# An antibody against the DUF2922 protein of Abiotrophia

A tyrosine projects from a strand of the target, the DUF2922 domain-containing protein of Abiotrophia, into a site it shares with helical phenylalanines and methionines and with loops carrying aspartates. The binder is an antibody Fv made of heavy (HC) and light (LC) variable domains. All structures and binding effects described here come from computer prediction, and none from laboratory measurement.

Target sequence: MTNLYYFEELPEEAQKMAVAFFQDQMRDDPVGYDLSQAEAEIMAGHYLLDVCGHPVLHISDHKKRTAPVALGRKS

Starting design: VH: DVQLQESGPGLVKPSQSLSLTCTVTGYYIKKNYYWNWIRQFPGNELEWMGYIDYDGDTNYNPSLKSRISITRDTSKNQFFLQLNPVTTEDTATYYCARLNIYFGIFFYWGQGTLVTVSA VL: DIKMTQSPSLMSASPGEKVTMTCSASSSIHAVYWYQQKPRSSPKPWIYLTPLLASGVPARFSGSGSGTSYSLTISSMEAEDAATYYCQQRHNGIITFGAGTKLEIK

Predicted starting complex, target first:
């Protein structure tokens, strides 16, 4: 099972990878323009990400499961 | 550069099937994105109907699930809406639209086609 | 299924006025999306992921909110801003729209 993280839970290096991912997506979409650091961080905050900072699932699409704590925030 | 265009009959009788085509130019529908149908009623209310994604998987509005089918023909770069049976309450302007899953918004819309369901 | 309630249904503003319209969700959601629509045109993407402006949207527009309450604000009304604005959400793969706020210039 791949562990999923909120952006703010990731180490700095994985956060940088997440930001770069969203900036690259904007460059690949003809409507988009270069995202700023701050804009890419806002986008990343809407995803659950793997340990490397790659987005796996939008938080709006996350179905609740009786899942291990690692799939979500600690409470 | 990317364009979506709806086509199909503008008049359909109640109890029959509504069939629409979205023709996509400037992008292959098999490559990426979610290919959606959205309708707008005469009172201007918008309703998301469903999508077919780049892998051919579908997702439908639960309120329509018994009547809707979305399919595609990747060789013609088209995707289709079928709604059966229809009533006069299905009179609306029908749009096709592309969703970028990471941005979460419909950046590209067709021009819309009015379908009137009338006896 | 999440209901989106927009208010007001209709409003007017003079040039230069600050405009605020709201979009309320029947249960907590994570983001809201806004579209601008003018007569005889398809909706245009306007604001996404709550505060982010779509390409070409004037800086006088802003989006905010969290949980069940979200807003679109125009800091200073201009004539070309007269349009209908729709909010949208997505939750568990299901997309719903608000009924729209029609904004007229006075």
């Amino acid at each position: 099972m791949t562990n999923l993280y909120y952006f703010e839970e990731l180490p700095e290096e994985a956060q940088k990878m997440a930001v770069a991912f969203f900036q690259d997506q904007m460059r690949d979409d003809p409507v988009g323009y270069d995202l700023s650091q701050a804009e890419a961080e806002i986008m990343a905050g809407h995803y659950l990400l793997d340990v490397c900072g790659h987005p796996v699932l939008h938080i709006s699409d996350h179905k609740k499961r009786t899942a291990p704590v690692a799939l979500g925030r600690k409470s | 550069d990317v364009q979506l265009q709806e086509s199909g009959p503008g008049l359909v009788k109640p109890s029959q099937s509504l069939s629409l085509t979205c023709t996509v130019t400037g992008y292959y529908i098999k490559k990426n994105y979610y290919w959606n149908w959205i309708r707008q009623f005469p009172g201007n209310e918008l309703e998301w109907m469903g999508y077919i994604d780049y892998d051919g998987d579908t997702n439908y509005n639960p309120s329509l699930k018994s009547r809707i089918s979305i399919t595609r023909d990747t060789s013609k770069n088209q995707f289709f809406l079928q709604l059966n049976p229809v009533t006069t309450e299905d009179t609306a302007t029908y749009y096709c639209a592309r969703l970028n899953i990471y941005f979460g918004i419909f950046f590209y819309w067709g021009q819309g086609t009015l379908v009137t369901v009338s006896a | 299924d999440i209901k989106m309630t927009q208010s007001p249904s209709l409003m007017s503003a003079s040039p230069g006025e600050k405009v605020t319209m709201t979009c309320s969700a029947s249960s907590s959601i994570h983001a809201v999306y806004w579209y601008q629509q003018k007569p005889r045109s398809s909706p245009k993407p306007w604001i996404y992921l709550t505060p982010l402006l779509a390409s070409g949207v004037p800086a006088r527009f802003s989006g905010s909110g969290s949980g069940t309450s979200y807003s679109l604000t125009i800091s200073s009304m201009e004539a070309e801003d007269a349009a209908t604005y729709y909010c949208q959400q997505r939750h568990n793969g299901i997309i719903t729209f608000g009924a729209g706020t029609k904004l007229e210039i006075k």

Each chain is numbered sequentially, without an antibody numbering scheme. Binder residues carry HC or LC, and all others belong to the target.

At the start, the backbone of HC I101 and HC Y102 in CDR-H3 hydrogen-bonds to that tyrosine, target Y47. HC R98 forms a salt bridge with target D29, and LC R90 forms one with target D61. Each mutant is built on and compared with the reference, meaning the best design so far.

## The helical face and the loop around target S60

Is predicted binding preserved with HC F103->W + LC L52->R? No, it's reduced. In the reference, HC F103 in CDR-H3 rests against target Q25, M26 and M43, and LC L52 in CDR-L2 against E39 and I42. The mutant cannot be placed reliably, so its contacts are unknown. Either the larger ring or the added charge could disturb this fit against the helices.

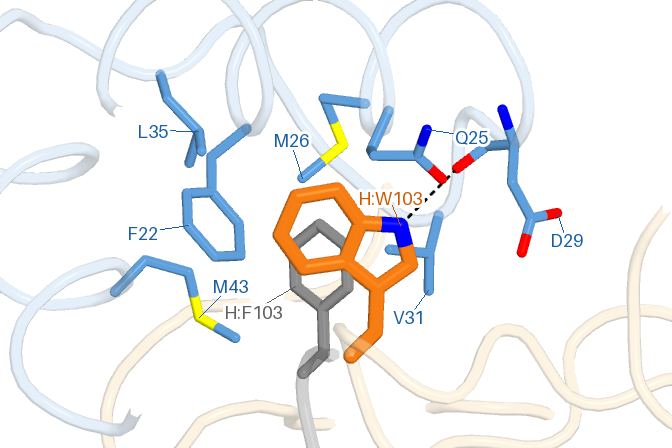
HC F103->W near target Q25, M26 and M43, with the old side chain gray, the new one orange and target residues blue. Here and below, any dashes link polar atoms that lie close in one sampled model; the text follows the consensus of the predictions, so the two can differ.

Is the binder predicted to bind better with LC H91->I? No, about the same. In CDR-L3, histidine only grazes target S60, whereas isoleucine sits against it. Elsewhere HC D55 gains a salt bridge with target K74, yet these additions bring no clear benefit.

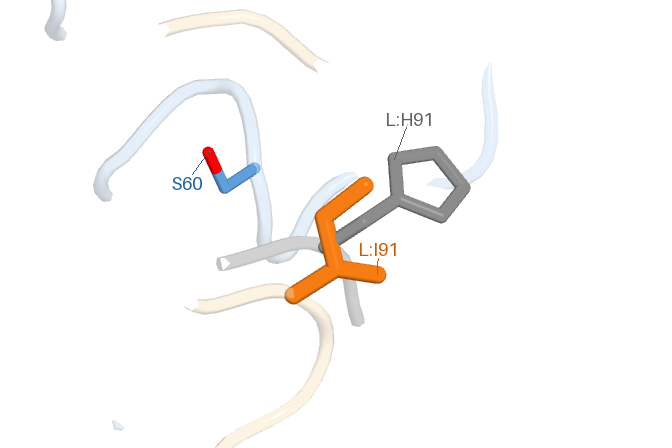
LC H91->I beside target S60.

Is LC N92->D a predicted upgrade over the reference? No, it's a sideways move. This CDR-L3 residue keeps its backbone hydrogen bond with target S60, adds one to D61 and touches K63. Its new negative charge also lies close to D61, which may cancel those gains.

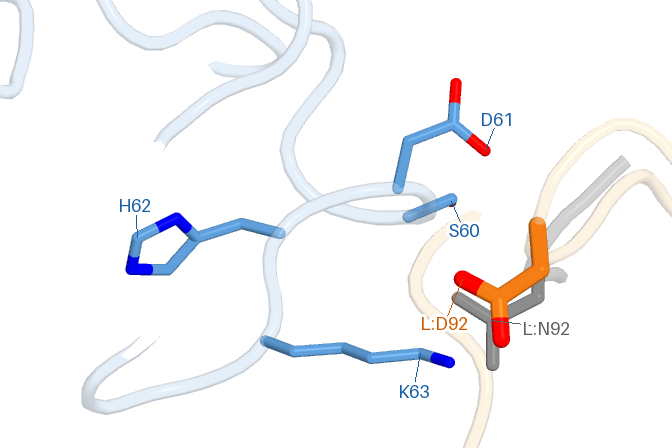
LC N92->D with target S60, D61 and K63.

## CDR-H3 and the surrounding loops

Is modelled binding worse or better with HC I101->S + HC Y108->L + LC Y48->T? Worse. In the reference, HC I101 bonds to target Y47 through its backbone, HC Y108 lies against V31, and framework residue LC Y48 brushes M26 and L35. All three side chains shrink, which may remove support, but the mutant's placement is too uncertain to show which loss matters.

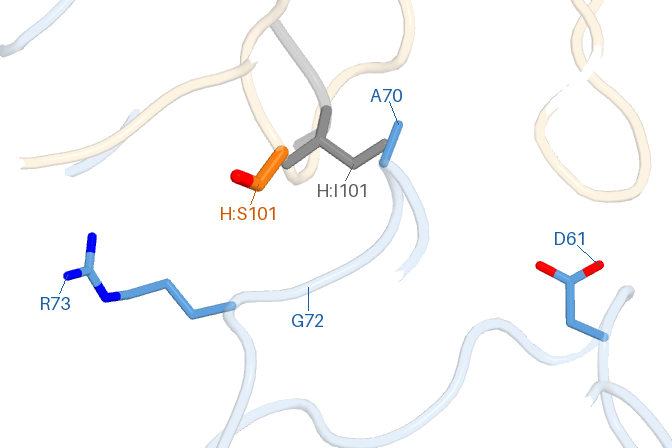
HC I101->S, shown with target D61, A70, G72 and R73.

Is predicted binding preserved with HC L99->I + HC N100->H + LC H30->Y? Yes, essentially. HC position 99 stays clear of the target, while HC position 100 trades a faint touch on target D29 for contact with Q25. In CDR-L1, tyrosine covers target I59 and S60 as histidine does, suggesting that either ring serves.

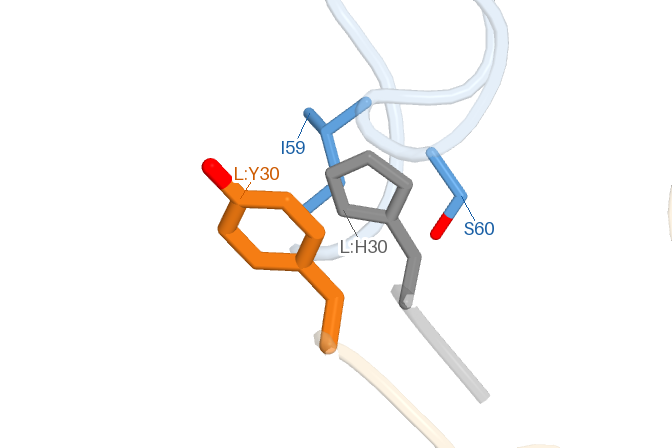
LC H30->Y against target I59 and S60.

Does the model expect better binding with HC Y102->D + LC R90->E? No, far worse. In the reference, HC Y102 nestles among target F21, F22, Q25, Y47 and P55, and LC R90 pairs with D61. No dependable arrangement emerges for the mutant. A carboxylate in a largely nonpolar pocket and another facing an aspartate are both plausible causes.

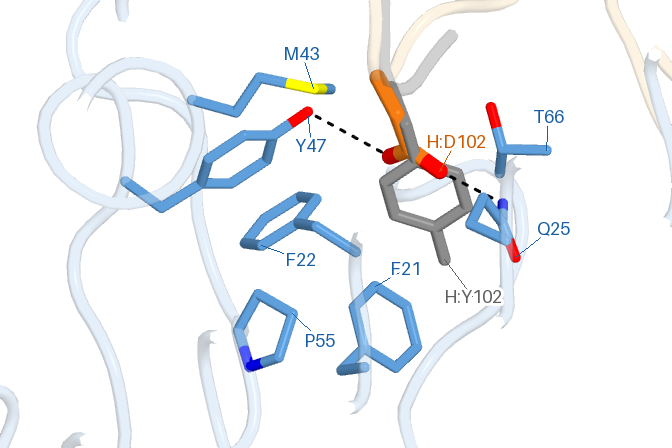
HC Y102->D among target F21, F22, Q25, Y47 and P55.

Is HC I29->F + HC G104->R a predicted upgrade? Yes, it's an upgrade. HC position 29, in CDR-H1, makes no lasting target contact before or after. Where glycine offers nothing, HC R104 lies along target H58, hydrogen-bonds to S60 and forms a salt bridge with D61, while LC R90 loses its own bridge. HC N32 also gains a hydrogen bond to target Q25. The long, positive arginine suits this polar, acidic patch and is the likelier contributor, though it is not tested alone. This mutant becomes the reference.

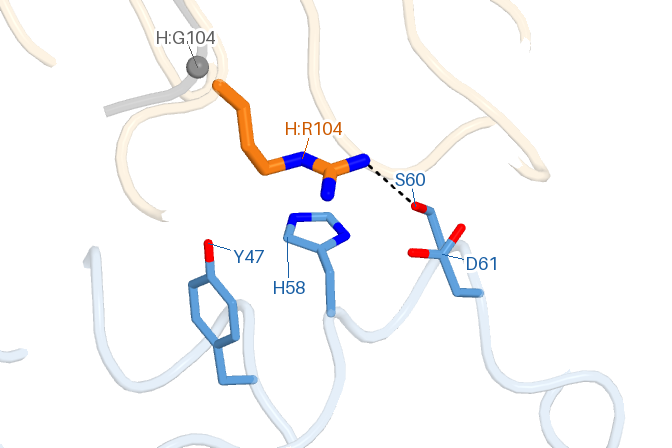
HC G104->R with target Y47, H58, S60 and D61.

## The pocket beside target Y47

Is predicted binding worse or better with HC Y102->A? Worse. Alanine keeps the backbone hydrogen bond to target Y47 but gives up the ring's contacts with F21, F22, Q25, Y47 and P55. HC R104 also loses its bond to target S60, and new contacts elsewhere, with L35, M43 and L71, do not compensate. This lone replacement shows that the side chain matters, probably because it fills the pocket.

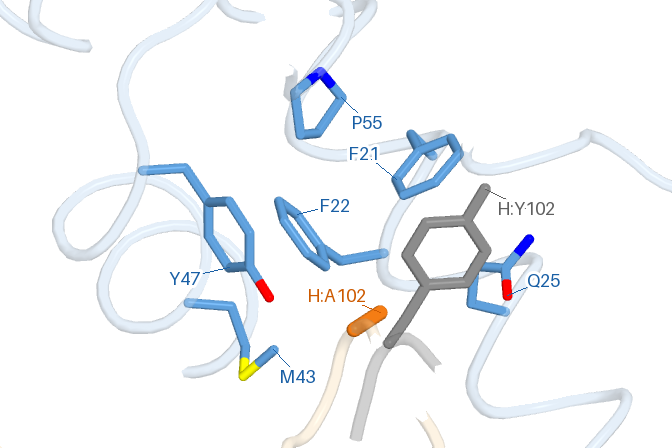
HC Y102->A facing target F21, F22, Y47 and P55.

Is modelled binding preserved with HC Y102->I + HC F103->W? No, it's reduced. Isoleucine retains the backbone bond to target Y47, but its side chain reaches only F22. Tryptophan keeps target M43 and gains V31 while leaving Q25 and M26. Hydrogen bonds from HC N32 and HC Y108 disappear too. Both new residues are hydrophobic, so shape seems to matter as well.

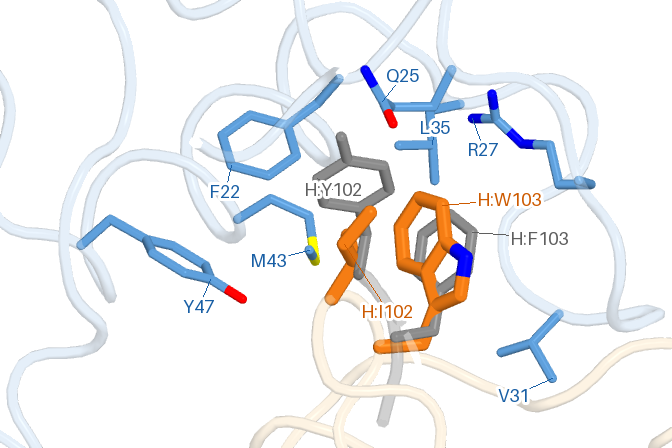
HC Y102->I + HC F103->W with target F22, V31, M43 and Y47.

## The flanks near target D61 and D29

Is the binder predicted to bind better with LC H91->T? Yes, better. Threonine, like histidine, only skims target S60 and D61, and HC R104 loses its hydrogen bond to S60. The contacts do not explain the gain. The replacement is carried into the reference.

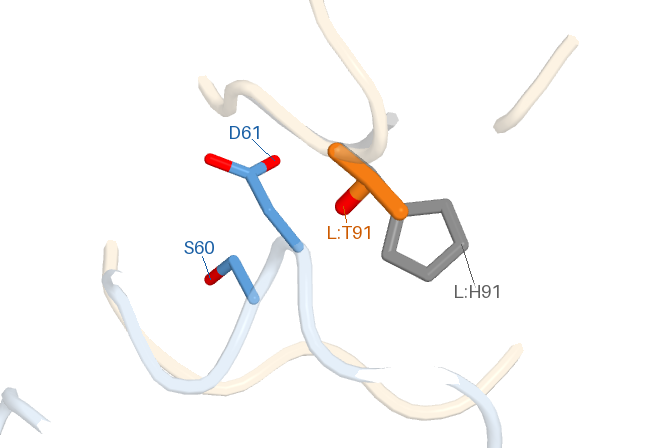
LC H91->T beside target S60 and D61.

Is HC Y28->F an upgrade in predicted binding? No, it's a sideways move. Neither ring at this CDR-H1 position keeps contact with the target, so the hydroxyl appears dispensable.

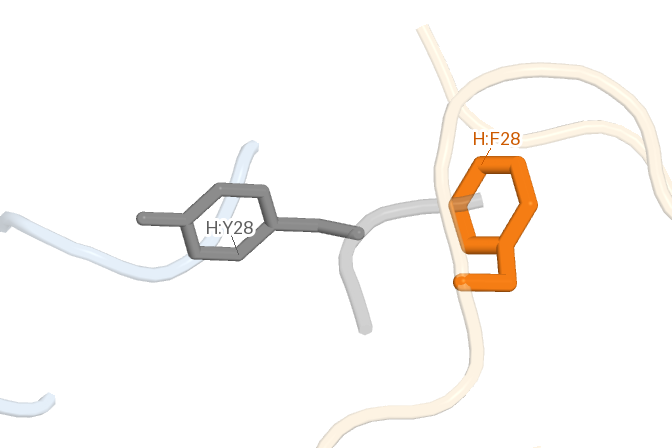
HC Y28->F, with the old binder laid onto the new pose and no target residue close enough to draw.

Is computed binding worse or better with HC Y28->F + HC Y33->I + HC F107->D? Better. HC position 28 remains away from the target, and HC position 33 still just brushes target D29. Aspartate at HC 107 keeps the phenylalanine's contact with target V31 but brings a like charge near D29, normally a drawback. Elsewhere HC F103 gains contact with D29 and LC Y48 with M43, while HC N32 and HC Y108 lose hydrogen bonds. These shifts give no clear explanation, and although HC Y28->F alone is neutral, the other two cannot be separated. All three enter the reference.

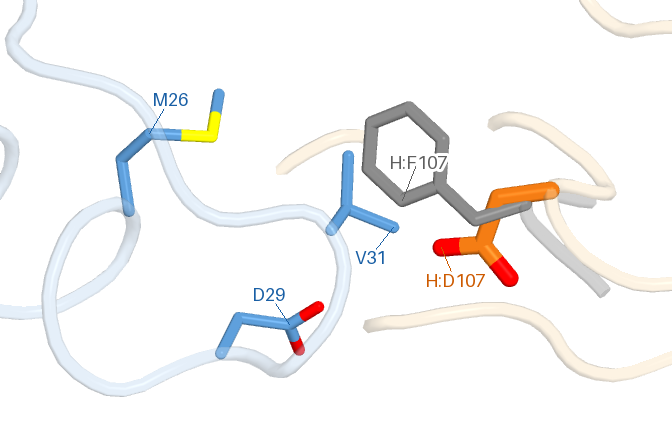
HC F107->D near target M26, D29 and V31.

## The tip of CDR-H3 and its periphery

Is predicted binding preserved with HC I101->V + HC F103->Y + LC Y33->F? No, it's greatly reduced. Valine keeps the backbone bond to target Y47. HC Y103 hydrogen-bonds to target D29 and still touches M26, but leaves Q25 and M43. LC F33, in CDR-L1, loses a faint contact with target H58, to which HC R104 now bonds. The light chain also loses hydrogen bonds to target Y33 and H46. The added hydroxyl may pull the HC 103 ring out of place, though any of the replacements could contribute.

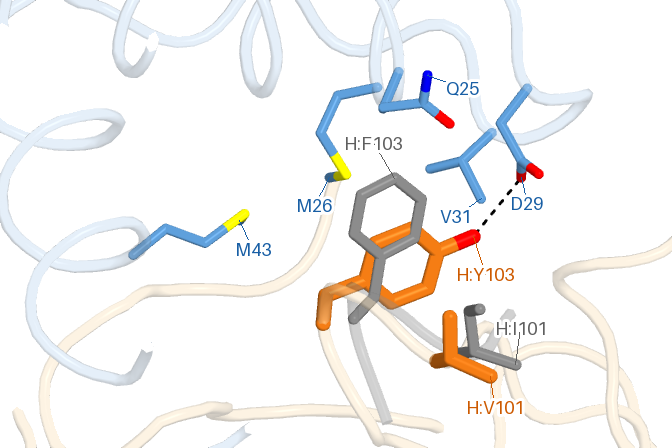
HC I101->V + HC F103->Y with target Q25, M26, D29 and M43.

Does the model expect better binding with HC Y102->I + HC R104->T + LC G93->A? No, far worse. Isoleucine touches target F21 and F22 and keeps the backbone bond, but loses the ring's contacts with Q25, Y47 and P55. The short, neutral threonine hardly reaches target H58 and cannot form a salt bridge with D61. LC A93 gains a backbone bond to D61 and LC R90 recovers its bridge, apparently too little to offset the CDR-H3 losses.

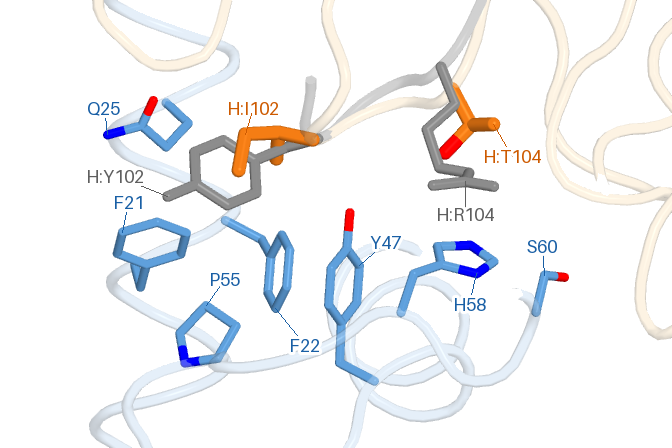
HC Y102->I + HC R104->T with target F21, F22, Y47 and H58.

Is HC K31->S + LC I94->V a predicted upgrade? No, it's a sideways move. These CDR-H1 and CDR-L3 positions have no persistent target contact in either form. HC N32 regains its hydrogen bond to target Q25 without evident benefit.

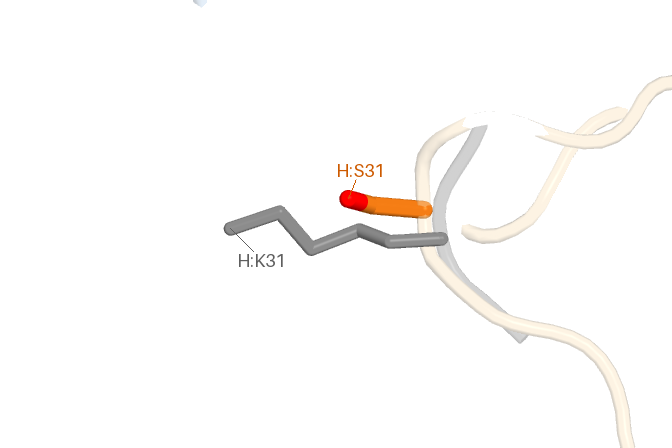
HC K31->S, with no target residue near enough to draw.

Is modelled binding worse or better with HC Y102->S + LC A31->K? Much worse. The mutant has no trustworthy placement. Serine is probably too small and polar for the tyrosine's pocket. LC A31, in CDR-L1, lies just within reach of target H46, H58 and S60, so a long lysine might also crowd that spot.

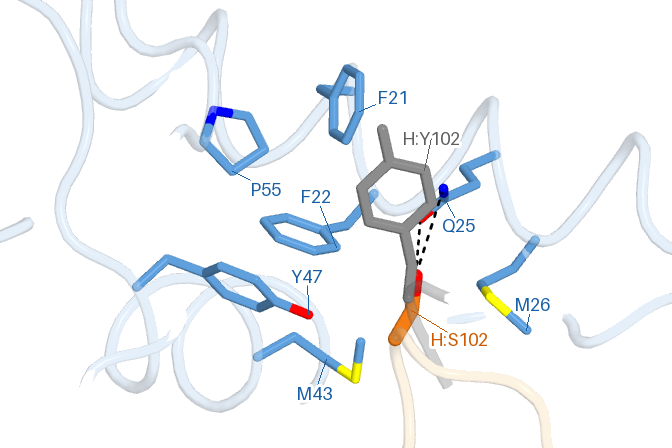
HC Y102->S among target F21, F22, Y47 and P55.

Is predicted binding preserved with HC Y102->R + HC F103->L? No, it's reduced. Arginine stretches across target F22, Q25, M26, M43 and Y47 and hydrogen-bonds to Q25 and Y47, but misses F21 and P55. Leucine keeps target M26 and gains Y33 while losing Q25, D29 and M43. HC D107 and HC Y108 also let go of target V31 and P30, respectively. New polar bonds seem a poor exchange for the fit of the aromatic pair.

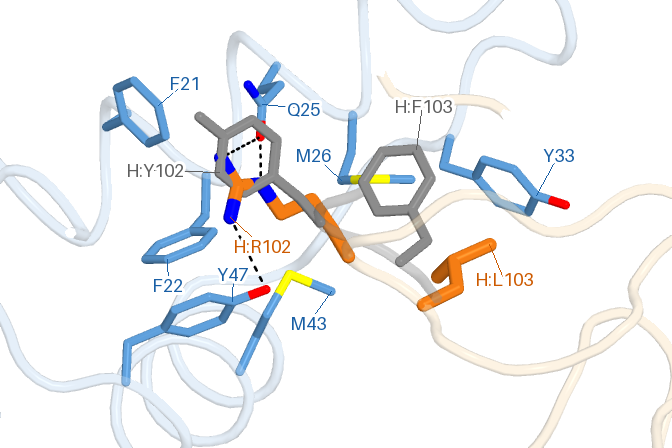
HC Y102->R + HC F103->L with target F22, Q25, M26, Y33 and Y47.

Is the binder predicted to bind better with LC I94->V? No, about the same. Neither side chain engages the target steadily, which fits the negligible effect of trimming a carbon.

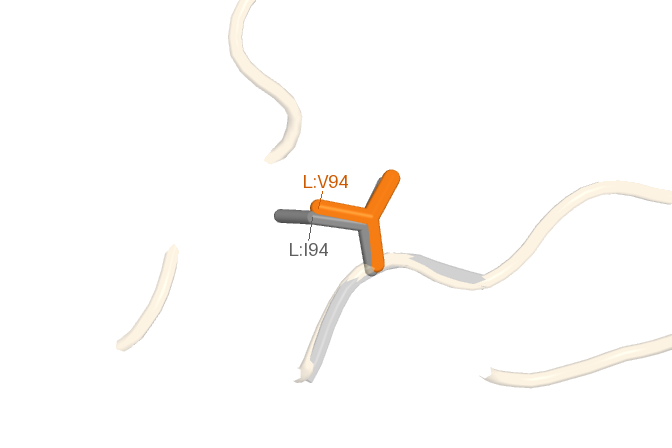
LC I94->V, with no target residue within drawing range.

## What the target wants

The best design overall carries HC Y28->F + HC I29->F + HC Y33->I + HC G104->R + HC F107->D + LC H91->T. It is predicted to bind far better than the start, with a confidently modelled interface.

Final design: VH: DVQLQESGPGLVKPSQSLSLTCTVTGYFFKKNIYWNWIRQFPGNELEWMGYIDYDGDTNYNPSLKSRISITRDTSKNQFFLQLNPVTTEDTATYYCARLNIYFRIFDYWGQGTLVTVSA VL: DIKMTQSPSLMSASPGEKVTMTCSASSSIHAVYWYQQKPRSSPKPWIYLTPLLASGVPARFSGSGSGTSYSLTISSMEAEDAATYYCQQRTNGIITFGAGTKLEIK

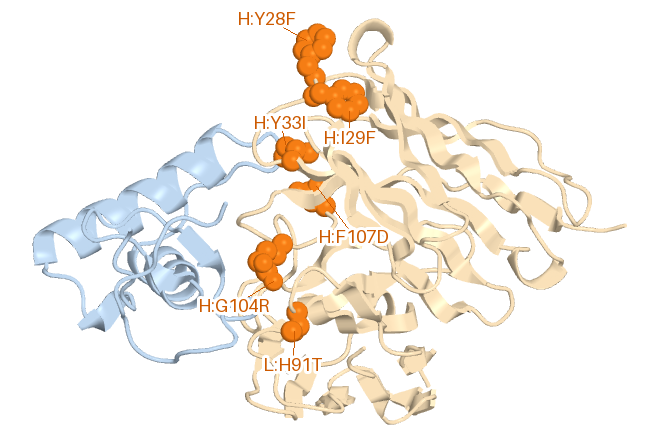
The final complex, with the target pale blue, the binder pale orange and side chains that differ from the start as orange spheres.

The predictions favor a CDR-H3 that hydrogen-bonds to target Y47 through its backbone and fills the adjoining pocket with tyrosine at HC 102. They also favor phenylalanine at HC 103 against target M26 and M43, although that position is only ever changed alongside others. On the flanks, the favored design sets arginines against the target's aspartates, HC R98 at D29 and HC R104 at D61, and keeps a small polar threonine at LC 91. HC Y108 covers target P30 and V31, while LC Y48, LC L49 and LC L52 supply aromatic and aliphatic surface around target M43.

The predictions argue against small, branched or charged substitutes for HC Y102, and more tentatively against reshaping HC F103 or shortening HC R104. Conservative changes at HC 28 and LC 94 make little difference, and an extra hydrogen bond or salt bridge does not by itself ensure stronger predicted binding.